# Designing a nanobody against a PTS EIIA type-2 domain

The target is a PTS EIIA type-2 domain-containing protein from a Planctomycetota bacterium.

Target sequence: MSTLADLILPQHVAWLETRSKSEALSQLLQRLSQSRAVKDEAALRNAVLAREVLMSTGIGYGVAVPHAKIPTVESFVVAIGISPDGIDYTSAIDDAPVRLVVMIAGPDRAQEGYLTLLSTLMRFIKSEKGKILSSTTPEDVARLGRRYPVDLPPGALPAQPRSA

Starting nanobody binder, numbered sequentially: QVQLVESGGGLVQPGGSLRLSCAASGFTLEHYNTAWFRQAPGKEREGVSWLYAFFGITTYVDSVKDRFTISRHNANNTVYLQMNMLKPEDTAIYYCAARDILGADLSEGTFSYWGQGTQVTVSS

The predicted pose of the binder on its target:
Amino acid sequence: MSTLADLILPQHVAWLETRSKSEALSQLLQRLSQSRAVKDEAALRNAVLAREVLMSTGIGYGVAVPHAKIPTVESFVVAIGISPDGIDYTSAIDDAPVRLVVMIAGPDRAQEGYLTLLSTLMRFIKSEKGKILSSTTPEDVARLGRRYPVDLPPGALPAQPRSA
Amino acid sequence: QVQLVESGGGLVQPGGSLRLSCAASGFTLEHYNTAWFRQAPGKEREGVSWLYAFFGITTYVDSVKDRFTISRHNANNTVYLQMNMLKPEDTAIYYCAARDILGADLSEGTFSYWGQGTQVTVSS
Repeated sequence: MSTLADLILPQHVAWLETRSKSEALSQLLQRLSQSRAVKDEAALRNAVLAREVLMSTGIGYGVAVPHAKIPTVESFVVAIGISPDGIDYTSAIDDAPVRLVVMIAGPDRAQEGYLTLLSTLMRFIKSEKGKILSSTTPEDVARLGRRYPVDLPPGALPAQPRSA
Repeated sequence: QVQLVESGGGLVQPGGSLRLSCAASGFTLEHYNTAWFRQAPGKEREGVSWLYAFFGITTYVDSVKDRFTISRHNANNTVYLQMNMLKPEDTAIYYCAARDILGADLSEGTFSYWGQGTQVTVSS
């Protein structure tokens, strides 16, 4: 049974020591692009940045969800950025500094899987934001995802680690 | 077969109340930001009320603040617009619209799904 811990791996969790929106997004894109599911790093970067320019994903209360669905991403990949000092995300709904960035990349033909993942991530963010923001290691953040089942088609999930 | 269906419009006297309903089928409104728009005769369509679904933030155009309330009932997959203290100026076709939950900009052009509209007429 899959959980968010299968998508939010420790290597996808980063502490962002910048107030710059563009620098924060670039750091998380670098983390996501290390995944084998991401076959074209430049395409993913361009898609995430273009989506963010079209319409900010700063959804209030210090949270942003930059994302893209493109053909060269084979399965969903999630990265978490933590910025204790806050990122200037001035196009957010409530103008609050963004302290939690949840970046999603996925296949462009997996809309049902995307909505399922998003529903689970919504619950995760709402319930665990305080614990995420107070965490000191990537492993502690990733571990929080174990309690969040995600019912995705088998081809929509990253490959399971052999010794997980 | 995604569909939004408005209901609850009609004729009402000034000062009266109506509650509009927008029932969604083929998708779950929990995953969507929603809004009510209206178009009065001879006017451009304008936004009236918005529900940012992720955190439950609601906003309203100034002319309806304290008179209109947007709400969502997840169990029946329906968004409502409670309209109180109606004025002749509120006469319009009212449209329900929905779009992806992860957008901060809820301007008219960003909405993917639209209902057919329901007529509200406020006349003495």

All structures and binding effects here are computed estimates that only experiments could confirm.

## Step 1: H31F

What is H31F likely to do to binding? Likely diminish it sharply. In the parent, the best design so far, H31 of the binder's CDR1 loop hydrogen-bonds to S119 on a target helix. Phenylalanine cannot make that bond, which may be why the variant finds no reliable binding position.

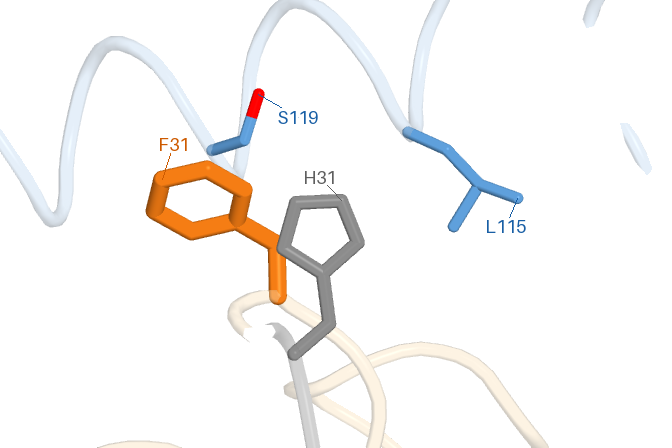
H31F near target L115 and S119, with the old side chain gray, the new one orange and target residues blue. Each close-up shows one of several predicted models, with close polar atoms joined by dashes; the text counts only contacts that most of the models share.

## Step 2: H31F+Y52W

True or false: with H31F+Y52W, predicted binding falls below the parent's. True, far below. The binder's Y52, in CDR2, rests against target I93. Tryptophan offers a broader ring there but does not rescue H31F, and the pose remains uncertain.

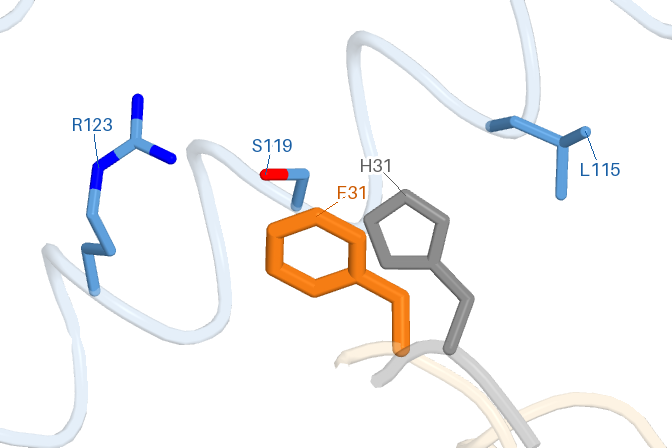
H31F with target L115, S119 and R123.

## Step 3: F54G+T110I

Is F54G+T110I expected to increase affinity? No, a decrease is expected. The binder's F54, in CDR2, nestles among target I59, M122 and I125, while its T110, in CDR3, touches target M55. No dependable complex emerges. Removing a ring from a hydrophobic patch is a plausible cause, though T110I may contribute.

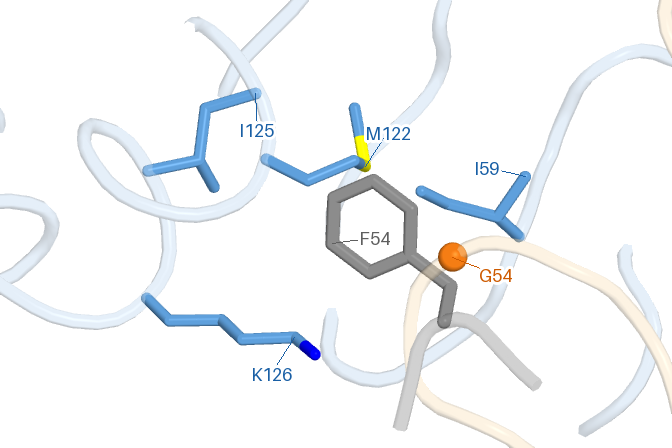
F54G with target I59, M122, I125 and K126.

## Step 4: Y52Q+L102I

Is Y52Q+L102I predicted to be beneficial, detrimental or neutral? Strongly detrimental. The binder's L102, in CDR3, fits against target V65, H67 and L118, and its backbone hydrogen-bonds to target R51. Isoleucine branches closer to the backbone, while glutamine removes the ring beside target I93. Either could explain why no convincing pose remains.

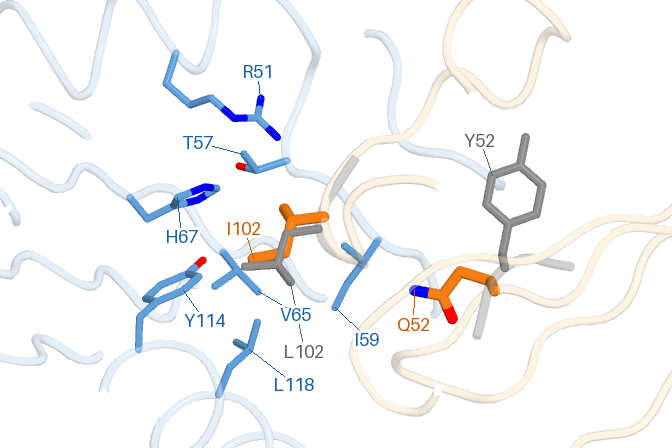
L102I and Y52Q, with target residues including R51, I59, V65, H67 and L118.

## Step 5: A104G

What verdict would you give A104G? Very unfavorable, as predicted binding plunges. The binder's A104, in CDR3, lies against target S56, and their backbones share a hydrogen bond. Glycine could make the same bond, so the failure to settle on a pose may reflect the missing methyl group or a floppier loop.

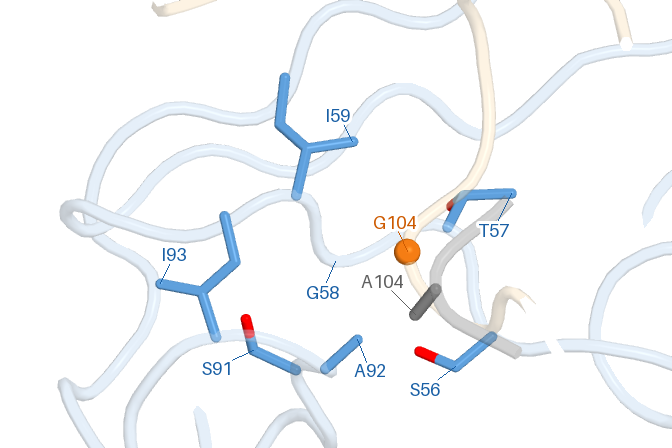
A104G with target S56–I59 and S91–I93.

## Step 6: L106R

What is L106R likely to do to binding? Likely enhance it greatly, and this variant becomes the parent. Neither leucine nor arginine touches the target consistently from this CDR3 position, so direct contacts do not explain the gain. However, the binder's R99 no longer sits close to target R51. The loop may have shifted in a way that eases repulsion between these positive charges.

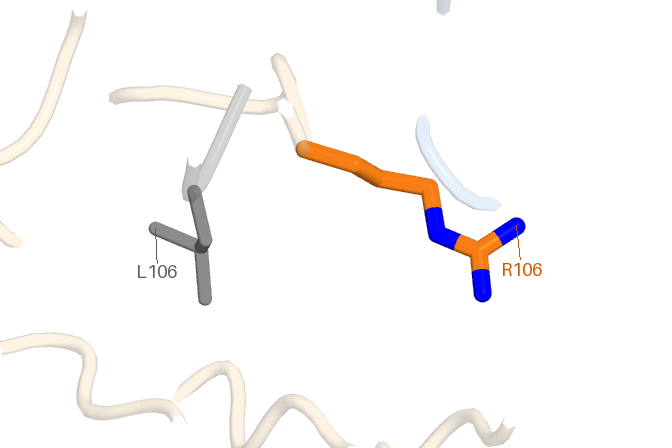
L106R, with no target residue close enough to be drawn.

## Step 7: F55W+T110A

True or false: with F55W+T110A, modelled binding is weaker than the parent's. True, it is weaker. The binder's F55, in CDR2, covers target I59, G60, Y61, V63 and K126. Tryptophan gains hydrogen bonding to the I59 and G60 backbone but loses nonpolar contact with I59 and V63.

In CDR3, A110 only grazes target M55, A104 stops resting against target S56, and R99 returns to the vicinity of target R51. Changes in either loop could be responsible.

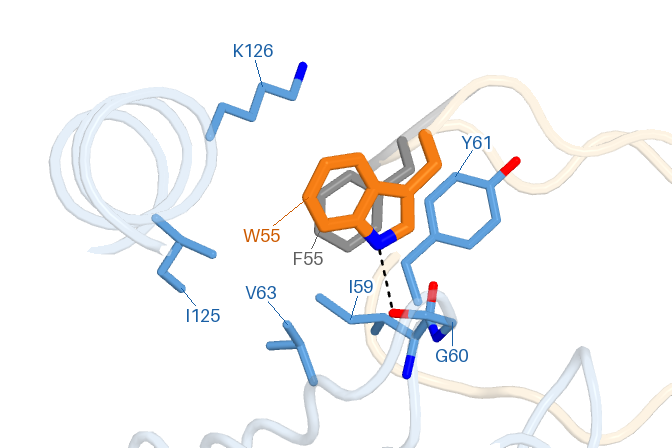
F55W with target I59, G60, Y61, V63, I125 and K126.

## Step 8: F55W+S112A

Is F55W+S112A expected to increase affinity? No, little change is expected, and the parent stays. The binder's W55 again trades nonpolar contacts for backbone hydrogen bonding, this time also reaching target I125. Its CDR3 position 112 makes no lasting contact as serine or alanine. Tryptophan thus seems tolerable, which points suspicion at T110A in step 7.

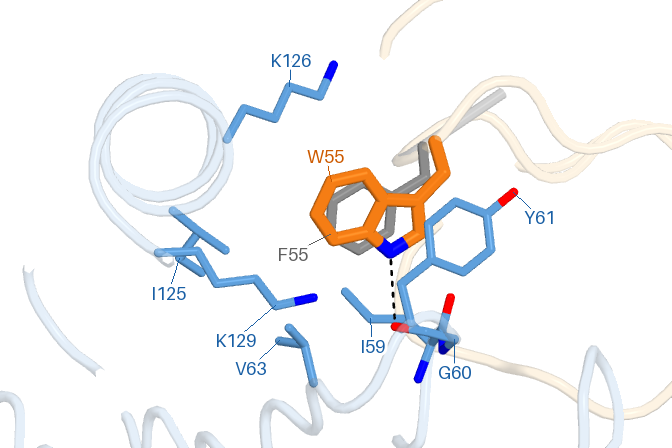
F55W with target I59–Y61, V63, I125, K126 and K129.

## Step 9: F54I+I57W

Would you label the predicted effect of F54I+I57W beneficial, detrimental or neutral? Highly detrimental. The binder's I57, in CDR2, touches target Y61 and I93, where tryptophan may be too bulky. Isoleucine at binder position 54 stays hydrophobic but lacks the flat ring that meets target M122 and I125. The variant cannot be placed reliably, and either substitution may be to blame.

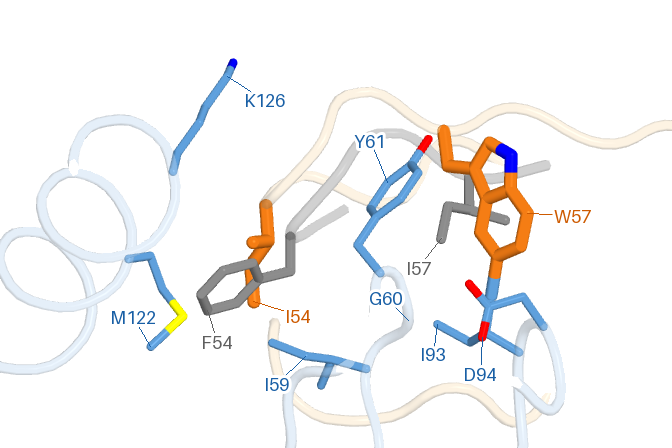
F54I and I57W with target I59–Y61, I93, D94, M122 and K126.

## Step 10: D100E+A104P

What is your verdict on D100E+A104P? Very unfavorable, with a steep predicted drop in binding. In the current parent, D100 of CDR3 forms a salt bridge with target R51. The longer glutamate keeps the charge but loses the bridge, merely brushing target Y114.

Proline, which has no backbone NH, gives up the binder's hydrogen bond to target S56 and its hold on target A92 and I93. The binder's T110 also leaves target M55. These losses arrive together, so their shares are unknown.

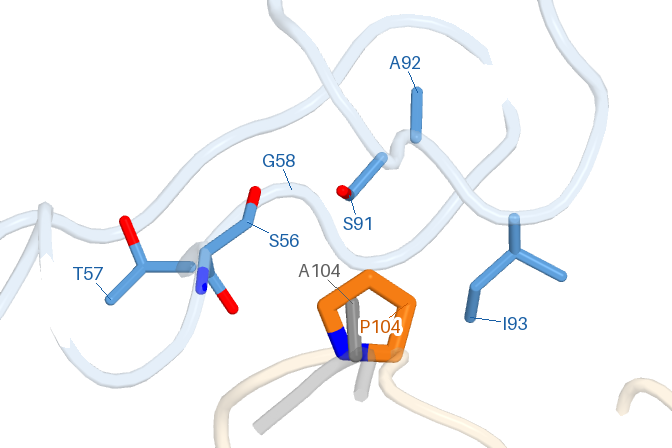
A104P with target S56–G58 and S91–I93.

## Step 11: D100K

What is D100K likely to do to binding? Likely weaken it severely. Lysine puts a positive charge where the binder pairs with positive target R51, and makes no steady contact. The binder's A104 also eases off target S56. Together with step 10, this suggests that the salt bridge needs both aspartate's charge and its short reach.

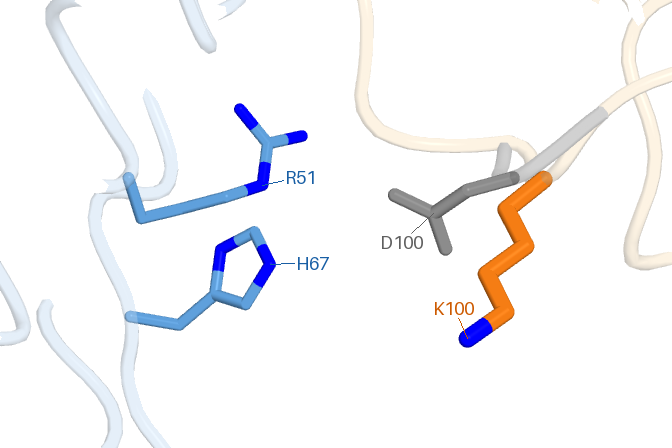
D100K with target R51 and H67.

## Step 12: H31F+Y52W

True or false: added to the current parent, H31F+Y52W lowers predicted binding. False, it is predicted to bind better and becomes the new parent. The binder's H31 now scarcely touches target S119, whereas F31 lies against both S119 and M122. Its W52 keeps the contact with target I93, although A104 loses packing with target S56 and A92.

The same pair fares very poorly in step 2, and the only sequence difference is L106R. With the histidine's hydrogen bond already gone, phenylalanine may have little to lose and a hydrophobic contact to gain. Neither substitution is tested alone in this background, so the credit belongs to the pair.

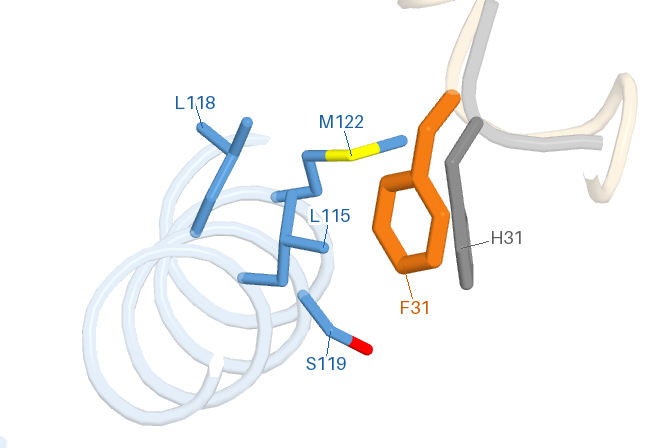
H31F with target L115, L118, S119 and M122.

## Step 13: A104G

Is A104G expected to increase this parent's affinity? No, a large decrease is expected. The binder's backbone hydrogen bond to target S56 disappears, and glycine only skims target M55, S56, S91 and I93. The binder's I57 also loses target I93. As in step 5, alanine appears to steady the loop.

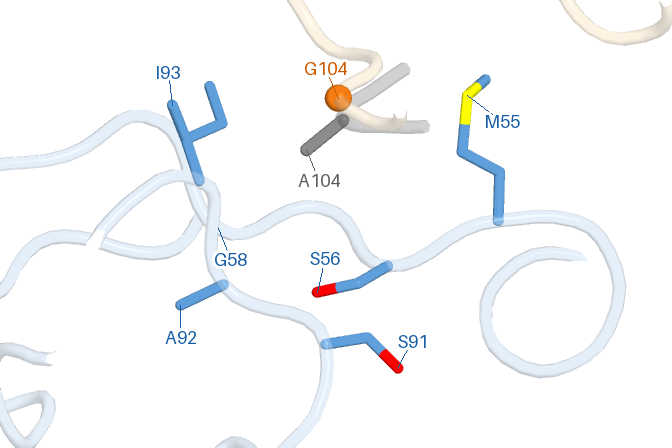
A104G with target M55, S56, G58 and S91–I93.

## Step 14: F55R+R99D

Which label fits the predicted effect of F55R+R99D: beneficial, detrimental or neutral? Severely detrimental. Arginine replaces the binder's ring with a positive charge beside a largely nonpolar patch and target K126. Aspartate shortens the binder side chain that leans on target M55 and reverses its charge. Both are plausible reasons why no trustworthy pose is found.

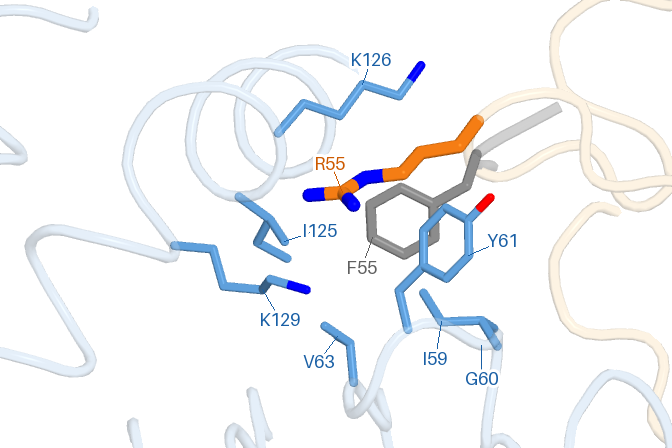
F55R laid onto the parent's pose, with target I59–Y61, V63, I125, K126 and K129.

## Step 15: I57T

What verdict does I57T deserve? Unfavorable, since predicted binding goes down. The binder's I57 spans target G60, Y61 and I93, but the smaller, more polar threonine keeps only Y61. Its neighbor F55 also loses target G60. Isoleucine's nonpolar reach seems to help CDR2 bridge these target loops.

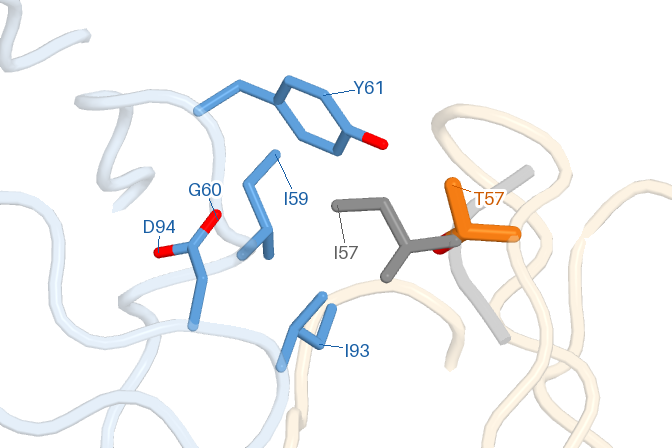
I57T with target I59–Y61, I93 and D94.

## Step 16: F54N+L102F

What is F54N+L102F likely to do to binding? Likely diminish it greatly. Asparagine brings a polar group to the hydrophobic patch around target M122, while phenylalanine may crowd target V65 and H67. The pose becomes unreliable, and the two effects cannot be separated.

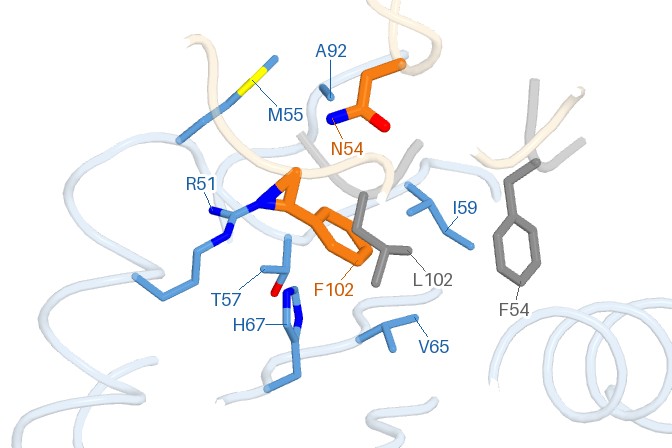
L102F and F54N, with target residues including R51, I59, V65 and H67.

## Step 17: F55W+I57T

True or false: F55W+I57T is predicted to bind less well than the parent. True, so the parent stays. The binder's W55 again hydrogen-bonds to the backbone of target I59 and G60, but T57 touches only target Y61. The result resembles I57T alone, suggesting that the hydrogen bonding does not repay the lost packing.

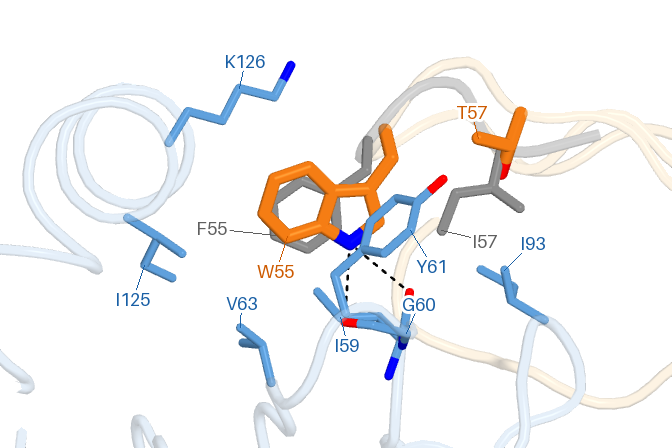
F55W and I57T with target I59–Y61, V63, I93, I125 and K126.

## The final design

The best design comes from step 12 and carries H31F+Y52W+L106R. It is predicted to bind far better than the start, with a confidently modelled interface in which its R106 now hydrogen-bonds to the backbone of target A92.

Final sequence: QVQLVESGGGLVQPGGSLRLSCAASGFTLEFYNTAWFRQAPGKEREGVSWLWAFFGITTYVDSVKDRFTISRHNANNTVYLQMNMLKPEDTAIYYCAARDILGADRSEGTFSYWGQGTQVTVSS

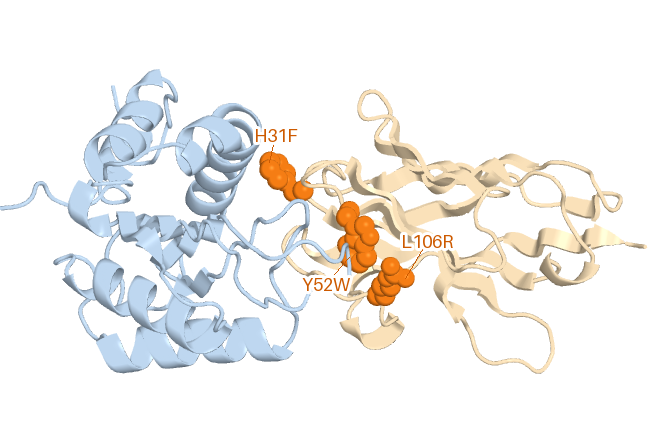
The final complex, with the target pale blue, the binder pale orange and the side chains that differ from the start as orange spheres.

## What this target wants

In CDR2, the predictions favor hydrophobic side chains. The binder's F54 suits target I59, M122 and I125, and its backbone hydrogen-bonds to target K126. Binder position 55 suits an aromatic ring over the target's I59–V63 loop, with tryptophan offering no evident advantage over phenylalanine. The binder's I57 links target Y61 and I93.

In CDR3, they favor a close fit: D100 paired with target R51, L102 against target V65, H67 and L118, and A104 joined backbone to backbone with target S56. The binder's R99 and D105 rest on target M55, and its I101 on target M122. Arginine at binder position 106 gives the largest predicted gain, and only with it present is the F31 and W52 pair favored.

The predictions argue against glycine at binder position 104, lysine at 100 and threonine at 57. Every variant that replaces the binder's F54 or L102 also fares worse, though always with a second substitution present, so both are best kept.